Side-chain replacements in a nanobody modelled against an IDEAL domain-containing protein

The starting design was a 122-residue nanobody, modelled with its CDR3 loop lying across the helices of an IDEAL domain-containing protein from Bacillaceae.

Target sequence: MDSKEYEKYIIENYQAQEKGMILLFAQWCINNNLEPKVLYKEAYPNQDENKVLEEVMELTVSKKEADEIDHYLLLDALQAYGNDDLAFIVAQYVEKMD

Starting binder: AVQLQASGGGFVQPGGSLRLSCAASGFTLSTYDMNWFRQAPGKEREFVSEISSDGTTTYYADSVKGRFTISRDNSKNTVYLQMNSLRAEDTATYYCAKVFRFQAGQPFFLYWGQGTQVTVSS

Structure prediction before any mutation:
């Protein structure tokens, strides 16, 4: 990928960061032996099936291959993008891990 | 806590130089690709540069290519941006970001540090 193509790729991904944030959440769940769909349903019990979450589930990697995802980094990211309900659920699971 | 602290900004005349630093704490830089972005008032953040985790691959926006150089010193857990031949249009808050990648060629997530102000004016 040349430099111009890479710049375009980075900018387009930056503009779509909400999907990246949902993927970060899903990967964090996998890294901690949690089911992303279960936690997501706990945060949003009245929502229909979330297609973005289903899409990103296909993009996750195994815990062995994944970057470490700090618990509090995820919480900050979720709150920064207005996902306070999901952040609340994640925080409950983090508290149990301690 | 995980933190990214950008520093080294300041006021400079056109044609001048500045060197920005991005110090990481709470994680080890050597496992992550790192980015610089900038945001001028009233504009969206824009890509400036990226350096691969091992420092062997770099990317630059066309607007800064040949003038800016990204580097890293993993022993100091720090990324740098050397900015030369500065222009008024380089005026912005500069942010460093940690890149979370999942599968190659797929969406990634950028975790932002606090920015540092660069002002280029005569």

All structures and binding outcomes described here were predicted by computer, and none was measured. Residues are numbered sequentially along each chain, without an antibody scheme.

In CDR3, Phe100, Phe102 and Phe109 gathered around target Leu24 on a largely nonpolar surface. The binder's framework and CDR2 lay against the helix bearing target Tyr6, Ile10 and Tyr14, while CDR1 met an acidic target loop at Asp67 and Glu68. At each step, a script made several replacements in the running best, and the variant was compared with that design.

The first step combined Tyr59→Phe in CDR2 with Leu110→Lys and Tyr111→Gly in CDR3. The old side chains rested on target Tyr6, Tyr14 and Leu73, respectively. Introducing these replacements lowered the predicted affinity, and the starting design stayed. The variant could not be placed reliably, although losing nonpolar cover over target Tyr14 and Leu73 was a plausible cost.

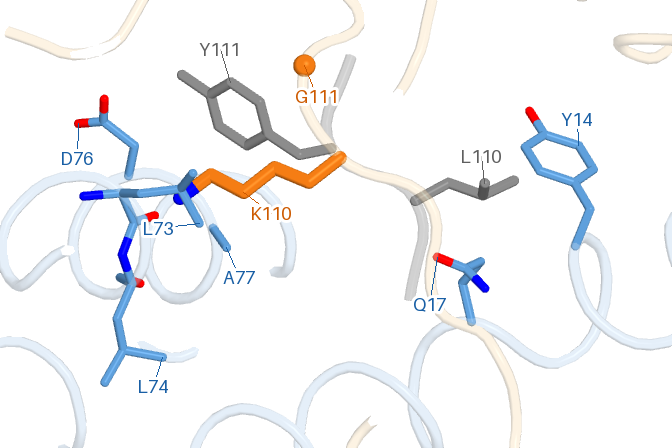
Leu110→Lys and Tyr111→Gly overlaid on the earlier pose, with old side chains gray, new ones orange, and target residues, including Tyr14, Gln17 and Leu73, blue. These views use one predicted model apiece and draw its polar contacts as dashes; a bond that most other predictions lack is treated as absent in the text.

The second step made Gln103→Arg, Phe108→Trp and Leu110→Ala in CDR3. Gln103 hydrogen-bonded to the target backbone from Glu58 to Thr60, Phe108 touched target Tyr9, Ile10 and Asn13, and Leu110 lay on target Tyr14. The variant was predicted to gain greatly in affinity and became the running best. Arg103 bonded to the same backbone stretch, Trp108 lay against target Asn13 and Tyr14, and Ala110 kept a backbone bond to target Gln17. The smaller alanine may have made room for the indole beside target Tyr14, though no single replacement could be credited.

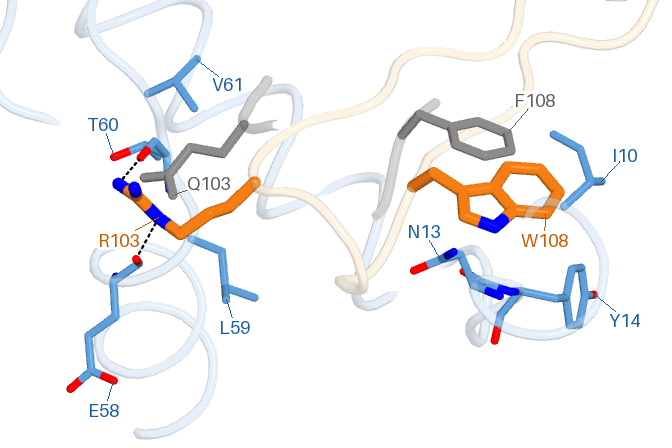
Phe108→Trp and Gln103→Arg with target Asn13, Tyr14 and Glu58 to Val61.

Next came Gly26→Val, Tyr59→Trp and Gln106→Arg. Tyr59 rested on target Tyr6, whereas Gly26 only grazed target Asp70, and Gln106 target Asn13 and Leu59. These replacements left a weaker predicted binder and were dropped. Arg106 reached target Tyr9, but Trp59 no longer covered target Tyr6 and binder Val2 lost target Tyr72 and Leu73, losses that perhaps outweighed the gain.

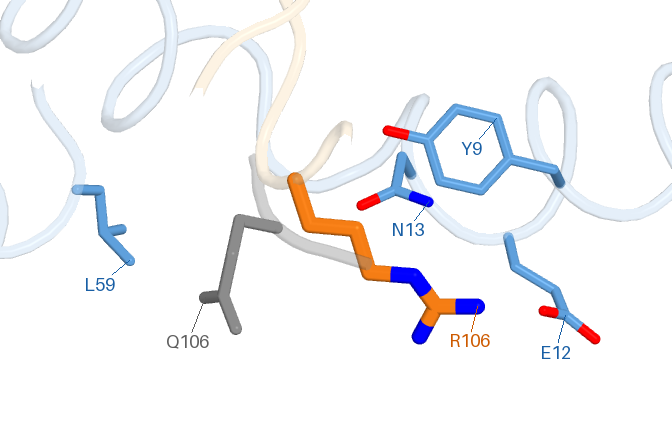
Gln106→Arg with target Tyr9, Glu12, Asn13 and Leu59.

The fourth step tried Phe100→Tyr, Phe102→Arg and Phe109→Val. Besides sharing target Leu24, Phe100 touched target Ile69 and Leu73, Phe102 touched target Leu23 and Gln27, and Phe109 sat among target Gln17, Gly20, Met21, Ala77 and Tyr81. Applied together, the replacements were predicted to be highly detrimental to binding. No dependable pose emerged. Added polarity and a smaller side chain probably suited this hydrophobic surface poorly.

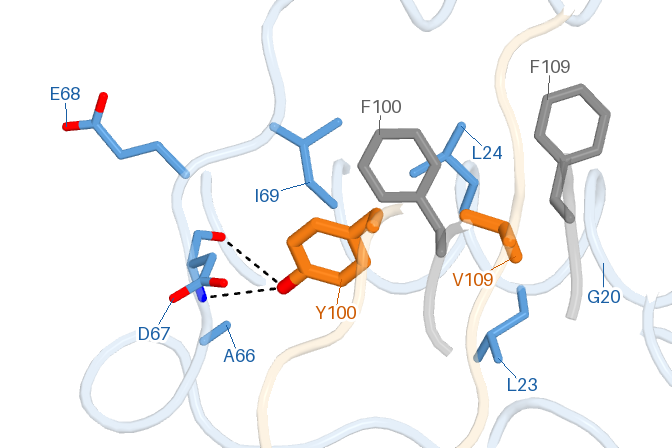
Phe109→Val and Phe100→Tyr with target Gly20, Leu24, Asp67 and Ile69.

The fifth step brought Glu50→Met, Phe102→Val and Phe109→Thr. Glu50, in CDR2, hydrogen-bonded to target Tyr6, and both rings flanked target Leu24. The prediction was a much worse binder, with no trustworthy placement. Short, branched side chains presumably could not fill the space of the rings, and methionine would be a poor substitute for a hydrogen-bonding carboxylate.

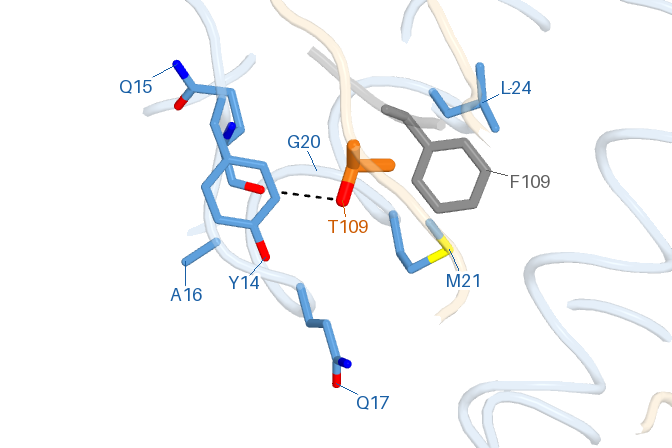
Phe109→Thr with target Gln17, Gly20, Met21 and Leu24.

Lys98→Phe, Phe102→Arg and Pro107→Leu followed, all in CDR3. Lys98 formed a salt bridge with target Asp67, Phe102 covered target Leu23 and Leu24, and Pro107 touched target Lys19, Leu23 and Leu59. What they produced was far weaker predicted binding. The pose was uncertain, but removing the charge pair, placing arginine against leucines and loosening the loop could each have contributed.

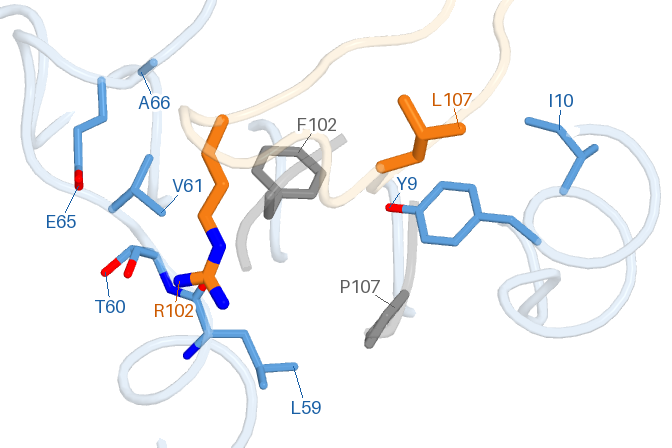
Phe102→Arg and Pro107→Leu overlaid on the earlier pose, with target Tyr9, Ile10, Leu59 and Val61.

The seventh step made Val99→Tyr, Arg103→Ser and Gly105→Ala. Val99 brushed target Asp67 and Gly105 brushed target Tyr9 and Asn13, while Arg103 held the target backbone from Glu58 to Thr60. Introducing this set sharply lowered the computed affinity and left the complex unresolved. Serine was probably too short to reproduce arginine's bonds, although added bulk at the other positions may also have disturbed CDR3.

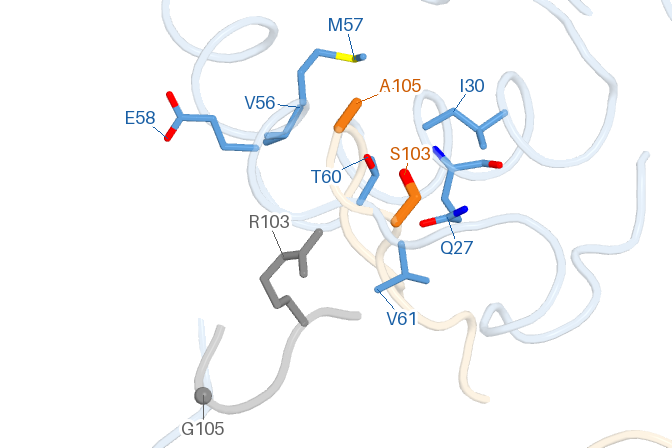
Arg103→Ser and Gly105→Ala overlaid on the earlier pose, with target Gln27, Glu58, Thr60 and Val61.

The eighth step joined Thr31→Tyr and Tyr32→Asn in CDR1 with Gln106→Phe. Tyr32 hydrogen-bonded to the backbone of target Glu68 and Asp70, whereas Thr31 and Gln106 made only glancing contact. This variant was expected to lose much of its affinity. Phe106 gained a backbone bond to target Tyr9, but Tyr31 remained peripheral, Asn32 found no steady partner and Arg103 lost its backbone bond to target Leu59. A loosened hold on the acidic loop was one likely cause.

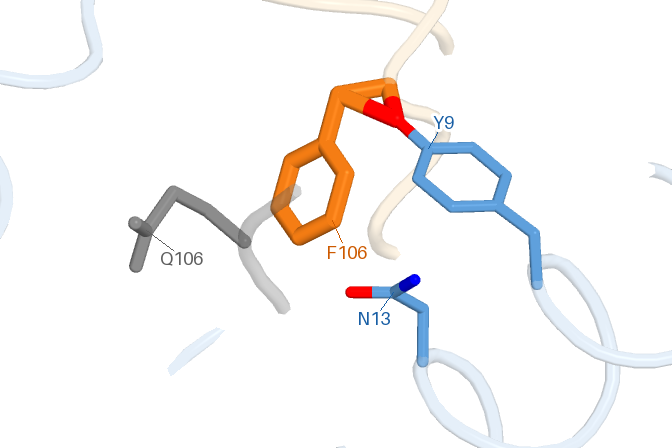
Gln106→Phe with target Tyr9 and Asn13, the earlier binder overlaid on the new pose.

The ninth step combined Lys98→His, Phe102→Ile and Trp108→Asn. On the target, the lysine paired with Asp67, the phenylalanine covered Leu23 and Leu24, and the tryptophan met Asn13 and Tyr14. The replacements left a far weaker binder in the model, without a credible pose. Histidine, being mostly uncharged, would probably not sustain the salt bridge, and aromatic surface was lost at the other sites.

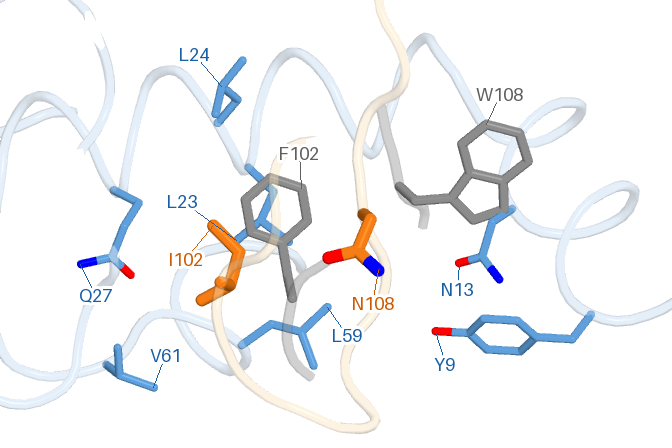
Phe102→Ile and Trp108→Asn with target Asn13, Leu23, Leu24 and Gln27.

The tenth step tried Arg103→Lys, Phe109→Tyr and Ala110→Val. Arg103 held the backbone around target Leu59, Phe109 occupied the pocket by target Met21 and Tyr81, and Ala110 bonded through its backbone to target Gln17. Applied to this binder, the set was predicted to be beneficial, and it gave the new running best. Tyr109 and Val110 kept their predecessors' partners, Lys103 lost the bond to target Thr60, and binder Trp108 shifted toward target Met1 and Tyr6. The contacts at the replaced sites did not explain the gain.

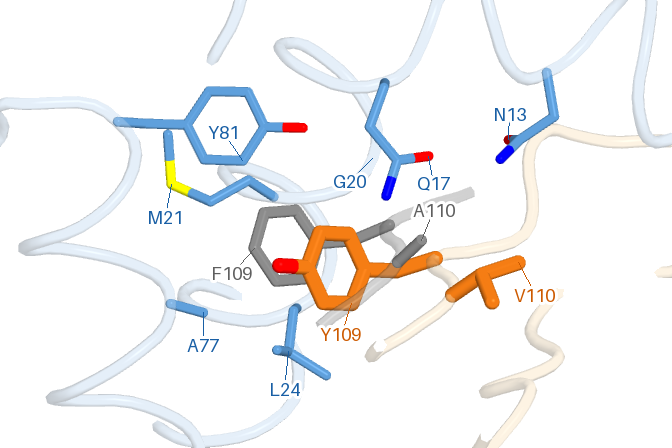
Phe109→Tyr and Ala110→Val with target Gln17, Met21, Leu24 and Tyr81.

Then came Tyr32→Phe, Tyr59→Phe and Tyr111→Lys. Tyr32 bonded to the acidic loop's backbone, Tyr59 grazed target Met1, and Tyr111 lay on target Leu73 while hydrogen-bonding to target Asp76. The model indicated a much worse binder. Lys111 formed a salt bridge with target Asp76, but Phe32 packed without hydrogen bonds and binder Lys98 lost its bridge to target Asp67. The new charge pair apparently could not make up for what the tyrosines had supplied.

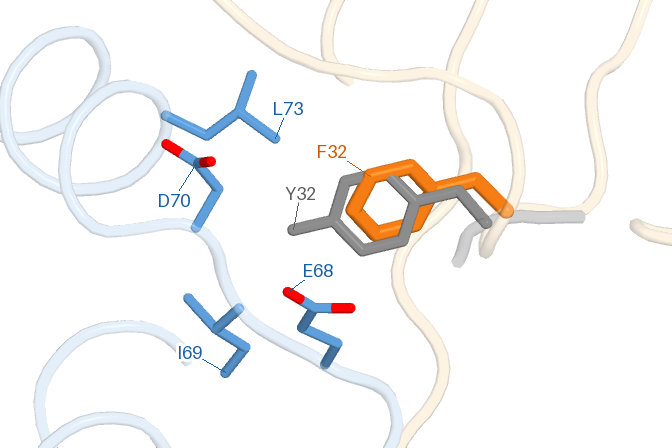
Tyr32→Phe with target Glu68, Ile69, Asp70 and Leu73.

The twelfth step made Tyr59→Val, Lys98→Asn and Phe100→Leu. Tyr59 was marginal to the interface, Lys98 paired with target Asp67, and Phe100 spanned target Leu24, Asp67, Ile69 and Leu73. What resulted was much weaker modelled binding, with no reliable geometry. The loss of both a charge and a ring beside the acidic loop seemed the likeliest reason.

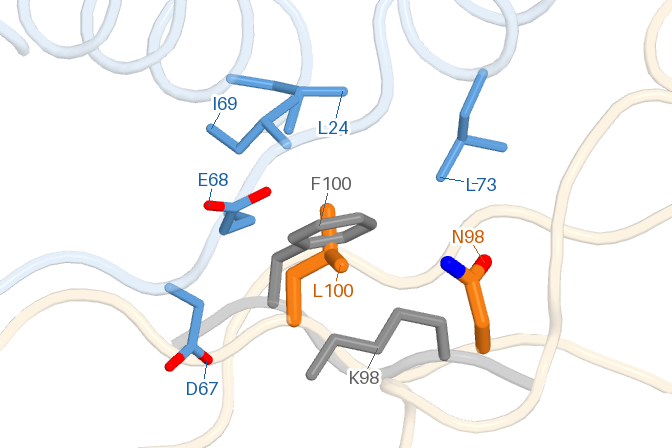
Phe100→Leu and Lys98→Asn with target Leu24, Asp67, Ile69 and Leu73.

The thirteenth step brought Tyr32→Phe, Asn35→Ile and Tyr109→Phe. Tyr32 bonded to the backbone of target Glu68 and Asp70, Asn35 in CDR1 bonded to target Tyr6, and Tyr109 filled the pocket by target Met21. Introducing them greatly lowered the predicted affinity, and the binder could not be positioned with confidence. Since phenylalanine had occupied that pocket in earlier designs, suspicion fell mainly on the lost hydrogen-bonding groups of CDR1.

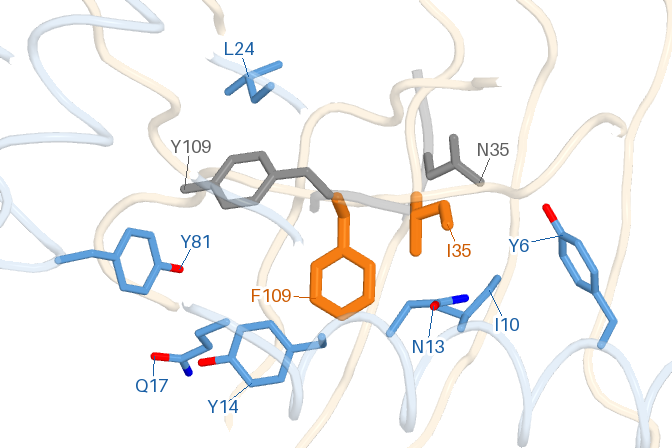
Tyr109→Phe and Asn35→Ile with target Tyr6, Gln17, Leu24 and Tyr81.

Phe27→Ile, Thr31→Ile and Arg101→Gln were tried next. In CDR1, Phe27 rested on target Asp70 and Leu73 and Thr31 skimmed target Glu68, while Arg101 in CDR3 hydrogen-bonded to target Tyr6. The variant was predicted to lose affinity. Both isoleucines packed against the same neighbours, but Gln101 made no lasting contact and binder Val2 lost target Leu73, either of which may have mattered.

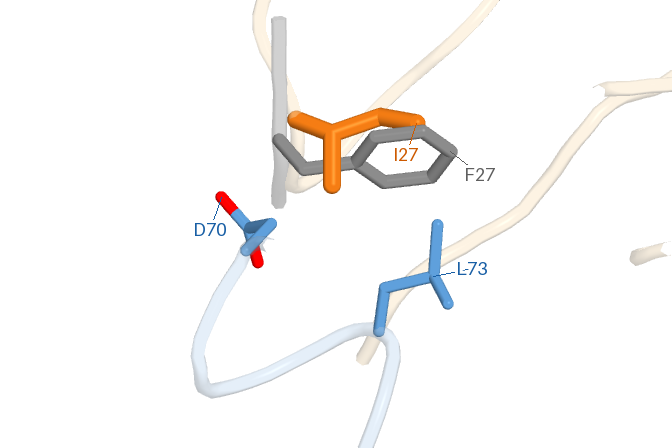
Phe27→Ile with target Asp70 and Leu73.

The fifteenth step combined Asn35→Pro, Glu50→Gly and Trp108→Asp. Asn35 and Glu50 both hydrogen-bonded to target Tyr6, and Trp108 lay against target Met1, Tyr6 and Tyr9. These replacements left a far weaker predicted binder whose pose was unsettled. They probably stripped target Tyr6 of partners, and proline and glycine may also have destabilised the nanobody's strands.

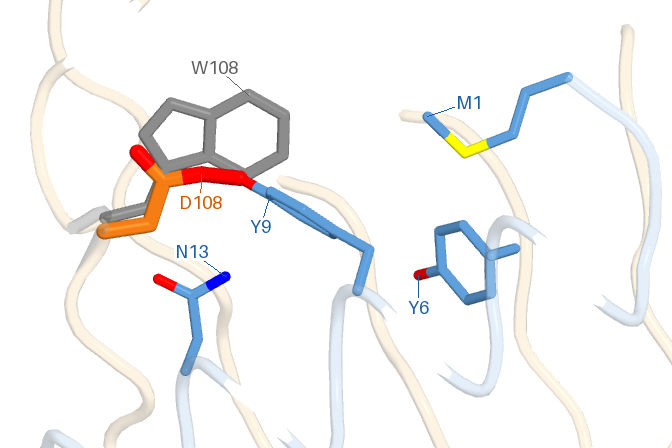
Trp108→Asp with target Met1, Tyr6, Tyr9 and Asn13.

The sixteenth step made Lys103→Arg, Ala104→Gly and Tyr109→Phe. Lys103 bonded to the backbone of target Glu58 and Leu59, Ala104 had no regular partner, and Tyr109 sat by target Met21 and Tyr81. Applied together, they were predicted to benefit binding and were carried forward. Arg103 regained the bond to target Thr60, Phe109 kept the pocket, and Gly104 just reached target Tyr9. Binder Trp108 moved onto target Lys19, Leu23 and Leu59, a rearrangement that glycine's flexibility may have allowed.

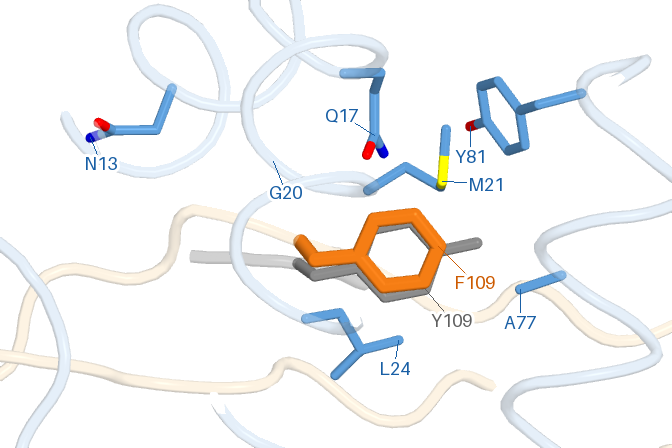
Tyr109→Phe with target Gln17, Gly20, Met21, Leu24, Ala77 and Tyr81.

The seventeenth step tried Thr31→Asn, Arg103→Ser and Tyr111→Asn. Thr31 touched target Glu68, Arg103 held the backbone around target Leu59, and Tyr111 engaged target Leu73 and Asp76. The prediction pointed to a much worse binder and offered no firm pose. The shorter side chains at binder positions 103 and 111 probably fell short of their partners.

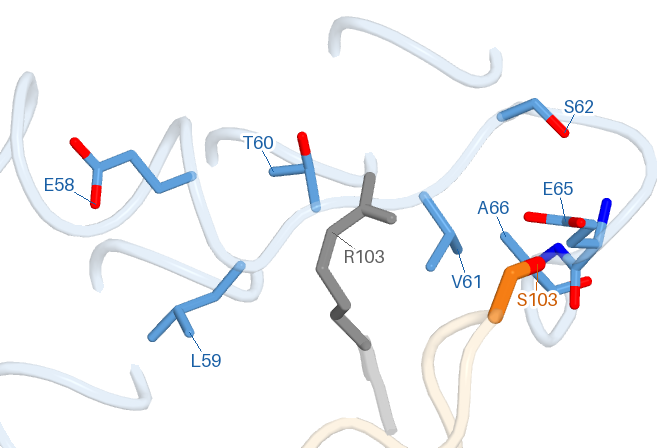
Arg103→Ser overlaid on the earlier pose, with target Glu58, Leu59, Thr60 and Val61.

The eighteenth step made Arg103→Asn, Trp108→Asn and Phe109→Arg. Arg103 and Trp108 shared target Leu59, the tryptophan also covered target Ala16, Lys19 and Leu23, and Phe109 filled the adjoining pocket. What these replacements produced was far weaker computed binding. No convincing complex formed, plausibly because polar and charged groups now faced a mostly nonpolar surface.

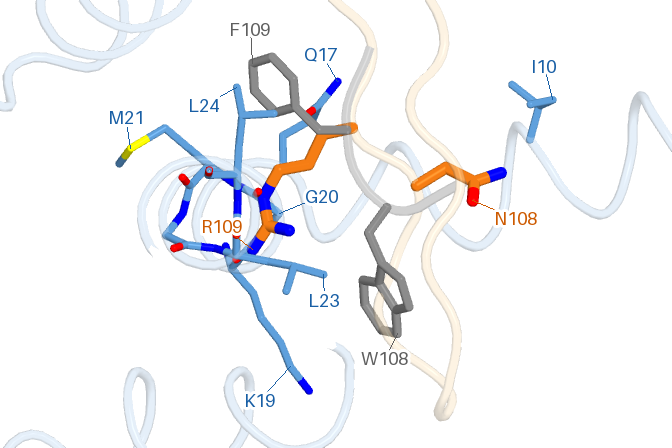
Phe109→Arg and Trp108→Asn overlaid on the earlier pose, with target Lys19, Gly20, Met21, Leu23 and Leu24.

The best design overall was that of the sixteenth step: AVQLQASGGGFVQPGGSLRLSCAASGFTLSTYDMNWFRQAPGKEREFVSEISSDGTTTYYADSVKGRFTISRDNSKNTVYLQMNSLRAEDTATYYCAKVFRFRGGQPWFVYWGQGTQVTVSS

It carried Gln103→Arg, Ala104→Gly, Phe108→Trp and Leu110→Val, and was predicted to bind far better than the start, through a confidently modelled interface. Because binder positions 103 and 109 had reverted, its advance over the second step rested on Gly104 and Val110 together. Neither made substantial contact in the final model, which suggested an effect on loop shape.

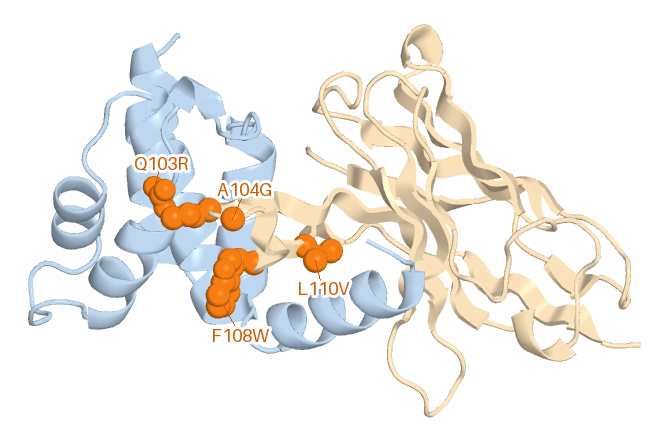
The final complex, with the target pale blue, the binder pale orange and side chains differing from the start as orange spheres.

The predictions favored a binder with an aromatic CDR3: phenylalanine at 100 and 102 and phenylalanine or tyrosine at 109 around target Leu24, with tryptophan at 108. They also favored a long, basic side chain at 103, arginine in the best design, reaching the target backbone near Glu58, along with glycine at 104 and valine at 110. Around this core, the preferred polar contacts ran from Tyr32 to the acidic loop's backbone, from Lys98 to target Asp67, from Tyr111 to target Asp76, and from Glu50 and Arg101 to target Tyr6. They disfavored sets that put small or charged residues in place of the core rings, shortened residue 103 to serine or asparagine, or removed those polar groups. Since replacements always came in groups, these preferences are better supported as a pattern than at any single position.